Biochemist: The target is an AlpA family phage regulatory protein from Stenotrophomonas: MADEIALLPLKEVKQKVGISTATIYRMMARGEFPKPRKIGTKSLWFQPEIDAFILAVAAGNAWSPNMGQNMGQDLAA

The starting antibody Fv, numbered sequentially along each chain, is: VH: QVQLVQSGAEVKKPGASVKVSCKGSGYDFTKYVFHWVRQAPGQRLEWIGEILKKYDDTRYNQKFKGRVTLTVDISASTAYMELSSLRSEDTAVYYCARMDILSPEKEIWGQGTLVTVSS VL: DVVMTQSPLSLPVTPGEPASISCRSSQSVLDSLGNNNLNWYLQKPGQSPQLLIYGASNRASGVPDRFSGSGSGTDFTLKISRVEAEDVGVYYCMQYGHDPNTFGQGTKVEIK

Co-folded model of the target and the binder:
């Protein structure tokens, strides 16, 4: 199936992952959650990285920073 | 030694604006989440919103969206809450609170700022 | 908004006796990672609120171990194993699992 490529605001990220803002911020500070891209004055998350986080957690695995970055790069074709 | 110091009490007329300051200490002010909460006389606490400067992220209680603006001045180590188009029901004590993202057990509060809206 | 309902609203206590405060949310505050997004606060007379419990069960810094929090999902309890005179004030639960963050009505604990 084709992966969607989108930049998500925090509200949509929270809806997809089902965790609170406080937990997202804490996990980002610890390297356990994808960091956003800054577009002007907005912070937006790369959806393939969020989807990689969801898949890792659903499989009982730790997420790592390389999963989302590699996934985004692999979509170039 | 770690205290948030808020600006003094204010008396305002309906339709005016108020800007409450919340000055703290810390060498990296951008990593704190600043919450704003108010308490009208005899009422429960009410969350207004929060700001995290590191990601330029703000969340507002929709009840106040359009009337409230939260900012952080890093060079002054100060968070601000501005509330516009004041009404008599905005009379309350306004609190700021600061949370270190990595140390949730350490949340500190300012002393509160009474804002009175009357004609 | 998620409605937080505390019980009782007034709690007269005798020093040295236990106290228990209930907090119920209209929607679950348990997230997909198993975190309960609920805090407890104490507002002593004439003071700012202070954090007692975060994440339903974790004591904040400097909070005595006579305070404990428990519960999950929609039902939460704050217990004081032995109430002291300094514990008087209004206790609030707050959820931060849903926008906006919301507080309970408060429970006024006072010495009878």
């Amino acid at each position: 199936m084709a992966d969607e490529i989108a930049l998500l605001p925090l509200k949509e990220v929270k809806q997809k992952v089902g965790i609170s803002t406080a937990t997202i911020y804490r996990m980002m500070a610890r390297g356990e959650f994808p960091k956003p891209r800054k577009i002007g004055t907005k912070s937006l998350w790369f959806q393939p990285e969020i989807d990689a986080f969801i898949l890792a957690v659903a499989a009982g695995n730790a997420w790592s920073p390389n999963m989302g970055q590699n996934m985004g790069q692999d979509l170039a074709a | 030694q770690v205290q948030l110091v808020q600006s003094g009490a204010e008396v305002k007329k309906p339709g005016a604006s108020v800007k409450v300051s919340c000055k703290g200490s810390g060498y990296d002010f951008t990593k704190y989440v600043f919450h704003w909460v108010r308490q009208a006389p005899g009422q429960r606490l009410e969350w207004i919103g929060e700001i995290l400067k590191k990601y330029d992220d703000t969340r507002y209680n929709q009840k106040f969206k359009g009337r409230v603006t939260l900012t952080v001045d890093i060079s002054a180590s100060t968070a601000y809450m501005e509330l516009s188009s004041l009404r008599s029901e905005d009379t309350a004590v306004y609190y700021c609170a600061r949370m270190d993202i990595l140390s949730p057990e350490k949340e500190i509060w300012g002393q509160g700022t009474l804002v009175t809206v009357s004609s | 908004d998620v409605v937080m309902t505390q019980s009782p609203l007034s709690l007269p206590v005798t020093p040295g006796e236990p106290a228990s405060i209930s907090c119920r949310s209209s929607q679950s505050v348990l997230d997909s990672l198993g975190n309960n997004n609920l805090n407890w606060y104490l507002q002593k007379p004439g003071q700012s609120p202070q954090l007692l419990i975060y994440g339903a069960s974790n004591r904040a810094s400097g909070v005595p171990d006579r305070f404990s929090g428990s519960g999950s999902g929609t039902d939460f309890t704050l217990k004081i194993s032995r109430v002291e005179a300094e514990d008087v004030g209004v206790y609030y639960c707050m959820q931060y699992g849903h926008d906006p963050n919301t507080f309970g009505q408060g429970t006024k604990v006072e010495i009878k």

Structural biologist: All structures and changes in binding here come from computer predictions, not from experiments.

Biochemist: With H: and L: marking the antibody's heavy and light chains, what does H:glutamate 50 to serine do?

Structural biologist: The design ranks worse than the start. H:Glu50 only grazes the target's Thr21 and Tyr25, yet with serine the complex cannot be placed reliably. Such light contacts don't explain the loss.

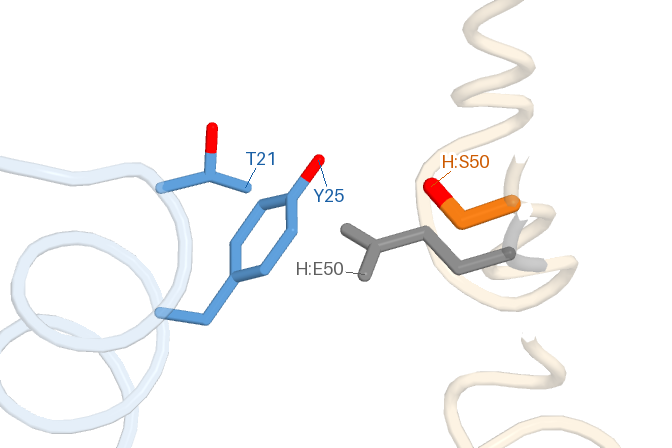
H:glutamate 50 to serine, with the old side chain gray, the new one orange, and target Thr21 and Tyr25 blue. Throughout, dashed lines are the polar contacts of just the one model drawn; only those that persist from model to model count as bonds in the text.

Biochemist: And H:tyrosine 55 to phenylalanine?

Structural biologist: A predicted loss. In CDR-H2, H:Tyr55 rests against target Met28 and Pro36 and makes a backbone hydrogen bond to Ser43. Phenylalanine lacks only the hydroxyl, so that group may matter, but the new pose is too uncertain to say how.

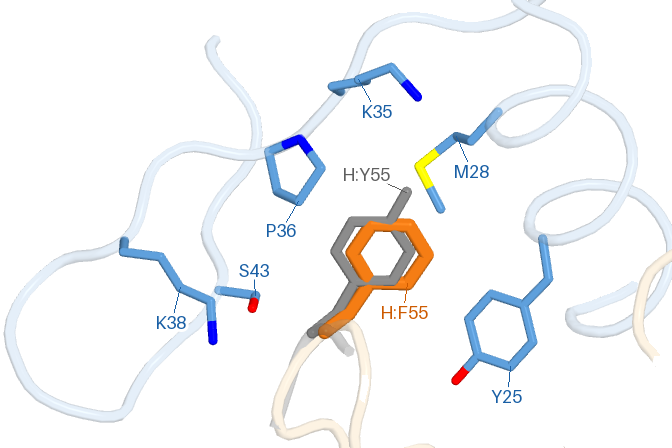
H:tyrosine 55 to phenylalanine, near target Met28, Pro36 and Ser43.

Biochemist: What about H:glutamate 50 to tyrosine?

Structural biologist: It is far inferior by the score. The glancing contacts with target Thr21 and Tyr25 give way to an unresolved arrangement. As with serine, losing the carboxylate could be responsible.

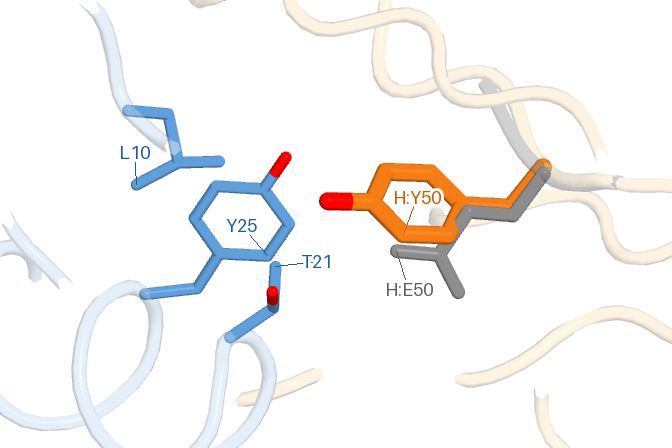
H:glutamate 50 to tyrosine, overlaid on the earlier pose beside target Leu10, Thr21 and Tyr25.

Biochemist: How does H:isoleucine 101 to valine fare?

Structural biologist: It ranks better and becomes the incumbent, on which further replacements are made. This CDR-H3 isoleucine lies against Tyr25 and Arg26 on a target helix, while valine, one carbon smaller, keeps only Tyr25. It may fit more comfortably, though the contacts show no clear cause.

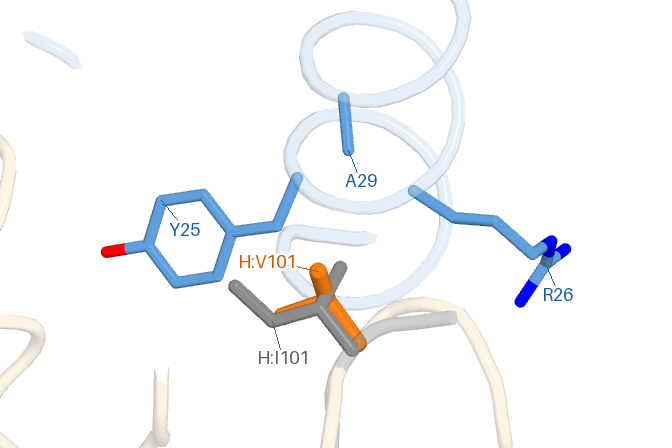
H:isoleucine 101 to valine, with target Tyr25, Arg26 and Ala29.

Biochemist: And H:glutamate 50 to valine?

Structural biologist: A large predicted loss. Glutamate's light touch on target Thr21 and Tyr25 again yields to an unreliable pose. Small polar, aromatic and branched replacements all do worse, suggesting that glutamate's charge or hydrogen bonding matters.

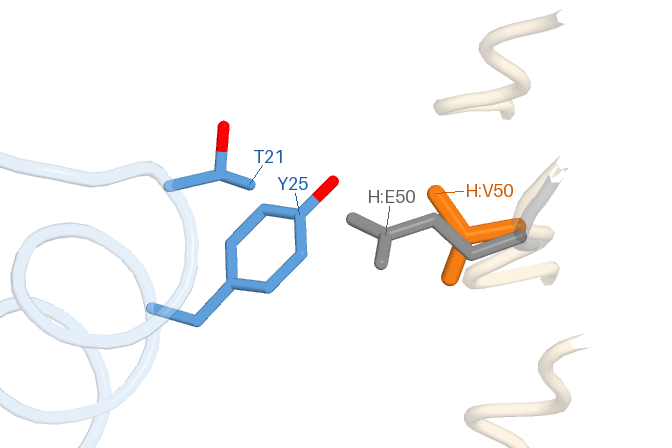
H:glutamate 50 to valine, overlaid on the earlier pose beside target Thr21 and Tyr25.

Biochemist: What happens with L:aspartate 31 to leucine?

Structural biologist: That design is a much poorer predicted binder. L:Asp31, in CDR-L1, sits against target Ile19, and leucine leaves no dependable pose. Despite its hydrophobic neighbour, aspartate may be needed to shape the loop.

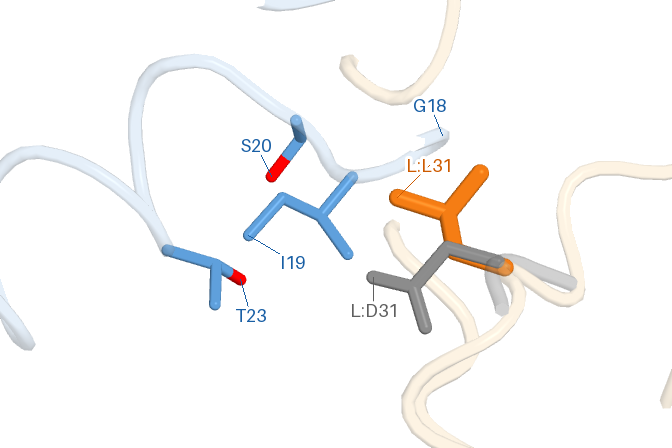
L:aspartate 31 to leucine, overlaid on the earlier pose near target Gly18, Ile19, Ser20 and Thr23.

Biochemist: And L:aspartate 99 to lysine?

Structural biologist: It ranks far worse than the incumbent. L:Asp99, in CDR-L3, forms a salt bridge with target Lys14. With lysine the docking becomes uncertain, plausibly because attraction turns into repulsion.

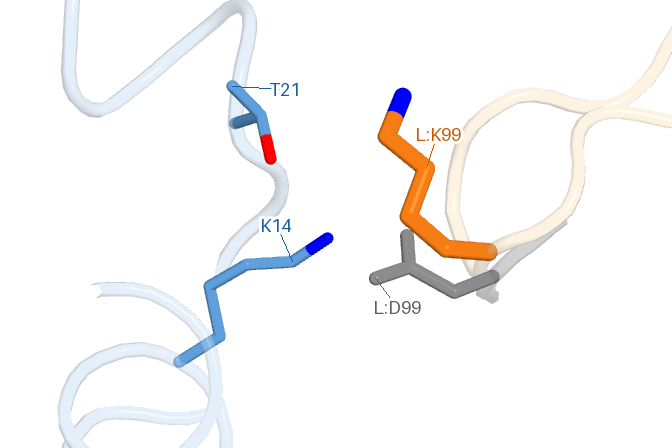
L:aspartate 99 to lysine, overlaid on the earlier pose near target Lys14 and Thr21.

Biochemist: What does H:arginine 59 to leucine do?

Structural biologist: It ranks about level, so the incumbent stays. Both side chains touch target Leu10 and Thr21. Leucine removes a positive charge close to target Lys14 but gives up a hydrogen bond to Thr21, and these effects may cancel. L:Ser32 also loses its packing against target Gly18.

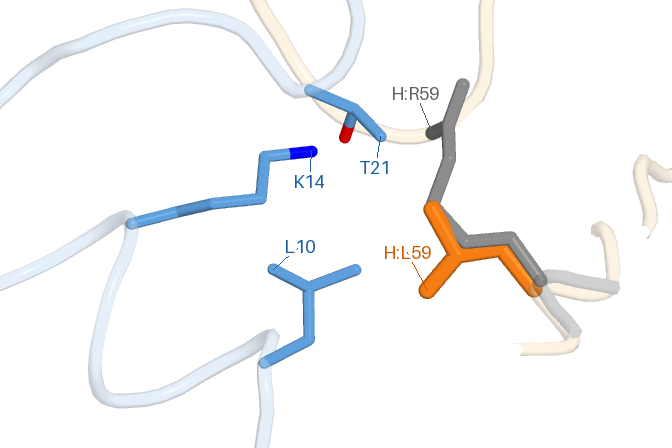
H:arginine 59 to leucine, with target Leu10, Lys14 and Thr21.

Biochemist: How about L:glycine 97 to leucine?

Structural biologist: This design is superior by the score and takes over as incumbent. Glycine hardly reaches target Ser20, whereas leucine extends from CDR-L3 to cover Ile19 and Ser20. L:Tyr96 also gains contact with Ser20, although L:Ser32 stops packing against target Gly18. Fuller coverage of this target loop probably accounts for the gain.

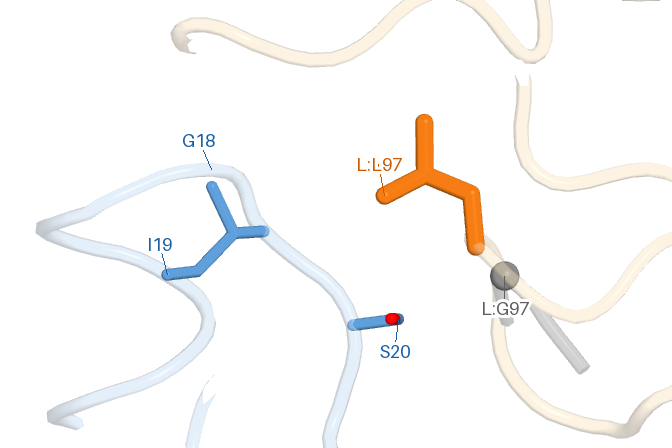
L:glycine 97 to leucine, with target Gly18, Ile19 and Ser20.

Biochemist: And L:leucine 97 to isoleucine?

Structural biologist: Essentially a tie, and leucine stays. The isomer keeps the contacts with target Ile19 and Ser20, so it seems to fill the same role. A backbone hydrogen bond to target Lys14 appears, while H:Arg59 loses its bond to target Thr21.

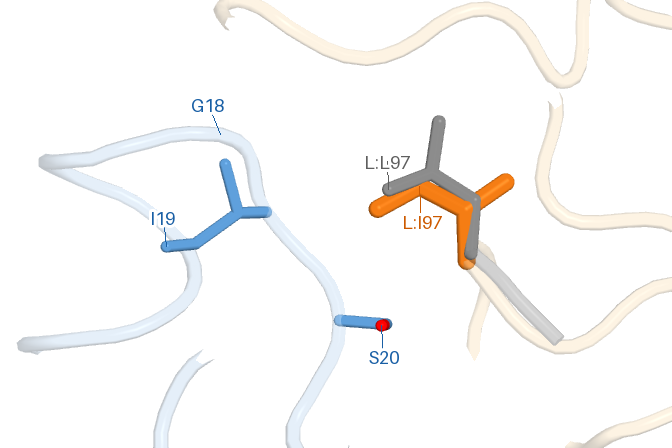
L:leucine 97 to isoleucine, with target Gly18, Ile19 and Ser20.

Biochemist: What about L:leucine 97 to tryptophan?

Structural biologist: It is a poorer predicted binder. Tryptophan retains target Ile19 and Ser20, reaches Gly18 and Lys14, and makes a backbone hydrogen bond to the latter. L:Ser32 regains its packing against Gly18, but L:Tyr96 loses Ser20 and H:Arg59 loses its bond to target Thr21. The bulky ring may win its contacts at its neighbours' expense.

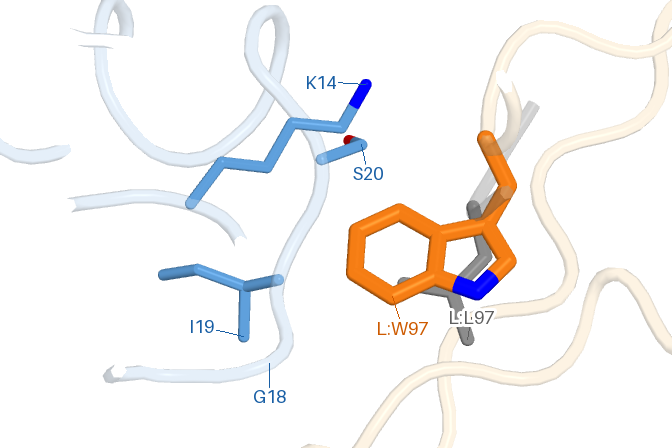
L:leucine 97 to tryptophan, with target Lys14, Gly18, Ile19 and Ser20.

Biochemist: And H:aspartate 57 to leucine?

Structural biologist: A large predicted gain makes this the incumbent. The CDR-H2 aspartate touches target Leu10 and Tyr25 and hydrogen bonds to Tyr25. Leucine gives up that bond and Leu10, settling against Tyr25 and the target's strand residues Ser43 and Trp45, while H:Arg59 loses its packing against target Thr21. Burying a charge is costly, so this aromatic patch probably suits a hydrocarbon side chain better.

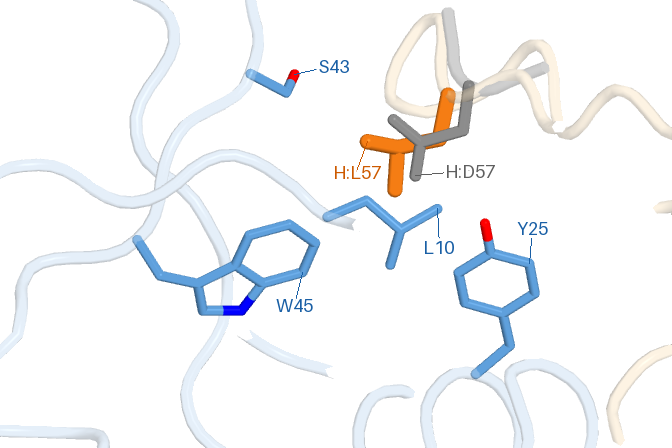
H:aspartate 57 to leucine, with target Leu10, Tyr25, Ser43 and Trp45.

Biochemist: How does L:asparagine 37 to histidine fare?

Structural biologist: By the score it is far inferior. L:Asn37, in CDR-L1, hydrogen bonds to target Ser20, and histidine leaves the binding mode in doubt. Its larger ring may be unable to reproduce the amide's geometry.

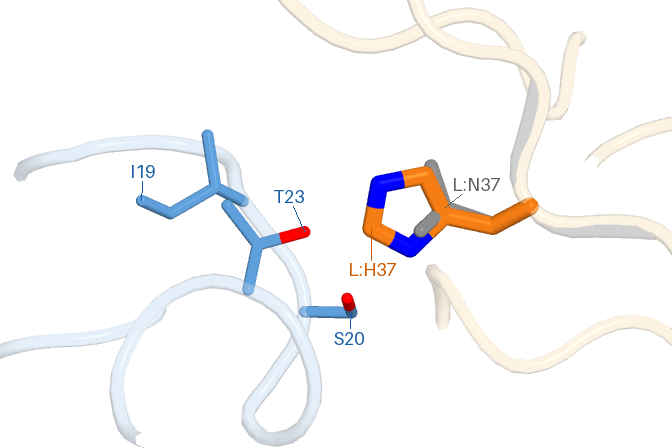
L:asparagine 37 to histidine, overlaid on the earlier pose near target Ile19, Ser20 and Thr23.

Biochemist: What happens with H:threonine 58 to valine?

Structural biologist: The ranking hardly moves, and threonine stays. Either residue merely brushes target Leu10, which suggests a peripheral position. Neighbouring H:Arg59 gains packing against target Leu10 and Thr21 without evident benefit.

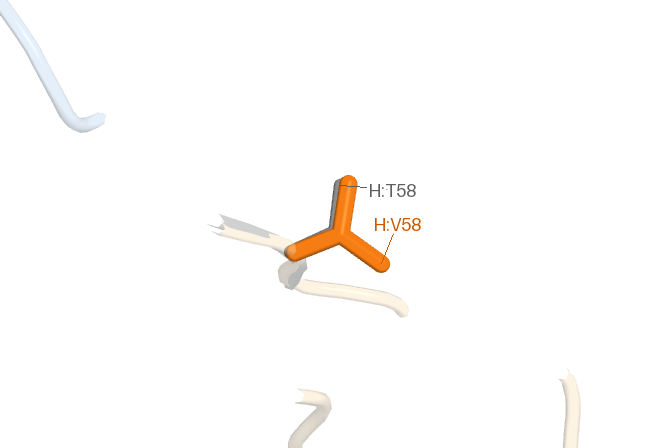
H:threonine 58 to valine, with no target residue near enough to draw.

Biochemist: And H:leucine 52 to phenylalanine?

Structural biologist: Predicted binding is about unchanged, so the incumbent holds. Both residues lean on target Tyr25, and H:Arg59 picks up packing against target Thr21. Leucine apparently supplies enough nonpolar surface already.

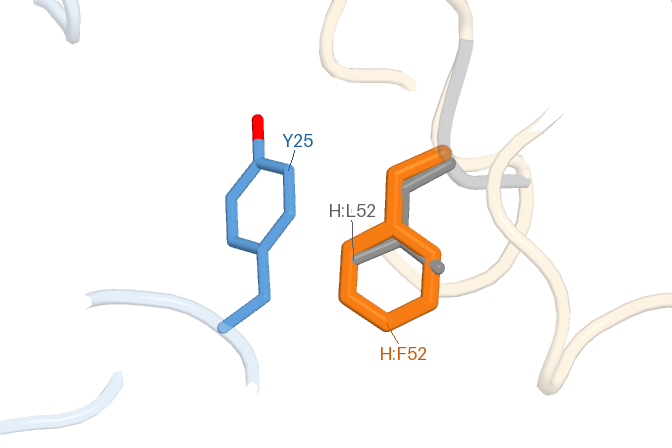
H:leucine 52 to phenylalanine, with target Tyr25.

Biochemist: What about L:aspartate 99 to serine?

Structural biologist: The predicted loss is large. The salt bridge to target Lys14 disappears, and serine finds no lasting partner on the target. H:Glu50 gains a hydrogen bond to target Tyr25 and H:Arg59 gains packing against Thr21, but these don't compensate. Since neutral serine and positive lysine both rank far worse, the negative charge itself seems important.

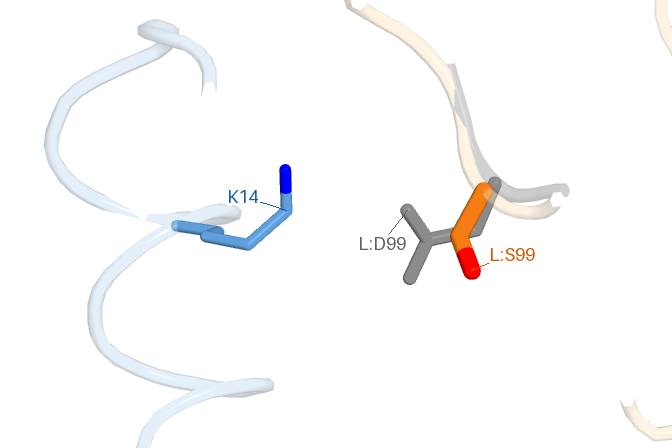
L:aspartate 99 to serine, with target Lys14.

Biochemist: And L:serine 32 to valine?

Structural biologist: It ranks alongside the incumbent and is not kept. Serine hydrogen bonds to the backbone of target Val17, and its own backbone bonds to that of Gly18. Valine only skims Val17, Gly18 and Ile19, so those bonds may contribute little overall.

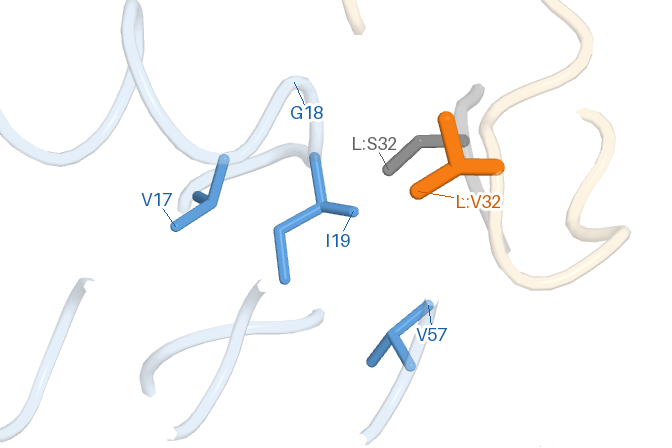
L:serine 32 to valine, with target Val17, Gly18, Ile19 and Val57.

Biochemist: Which design ranks best overall?

Structural biologist: The one combining H:isoleucine 101 to valine, L:glycine 97 to leucine and H:aspartate 57 to leucine. It is a far better predicted binder than the start, with a confidently modelled interface.

Its sequence is: VH: QVQLVQSGAEVKKPGASVKVSCKGSGYDFTKYVFHWVRQAPGQRLEWIGEILKKYDLTRYNQKFKGRVTLTVDISASTAYMELSSLRSEDTAVYYCARMDVLSPEKEIWGQGTLVTVSS VL: DVVMTQSPLSLPVTPGEPASISCRSSQSVLDSLGNNNLNWYLQKPGQSPQLLIYGASNRASGVPDRFSGSGSGTDFTLKISRVEAEDVGVYYCMQYLHDPNTFGQGTKVEIK

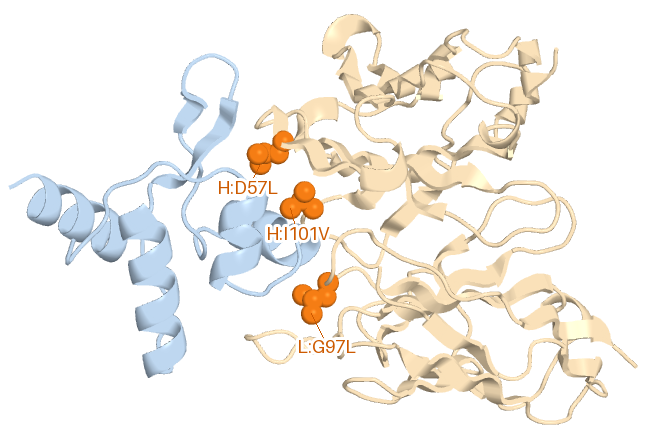
The whole final complex, with the target pale blue, the binder pale orange and the side chains that differ from the start as orange spheres.

Biochemist: So what does this target want from a binder?

Structural biologist: The predictions favor medium-sized nonpolar side chains in two areas. Around target Tyr25, that means leucine at H:57, which also reaches Trp45, and valine at H:101, with either leucine or phenylalanine tolerated at H:52. Over the target loop bearing Ile19, it means leucine or isoleucine at L:97.

They also favor keeping particular polar residues: L:Asp99 opposite target Lys14, L:Asn37 at Ser20, L:Asp31 beside Ile19, H:Tyr55 against Met28 and Pro36, and H:Glu50, which hydrogen bonds to target Thr21 in the final model. H:58, H:59 and L:32 look more forgiving, though each is judged on a single replacement.

They argue against removing or reversing the charge at L:99, replacing H:Glu50, leaving aspartate at H:57, or putting something as bulky as tryptophan at L:97, even when it touches more of the target.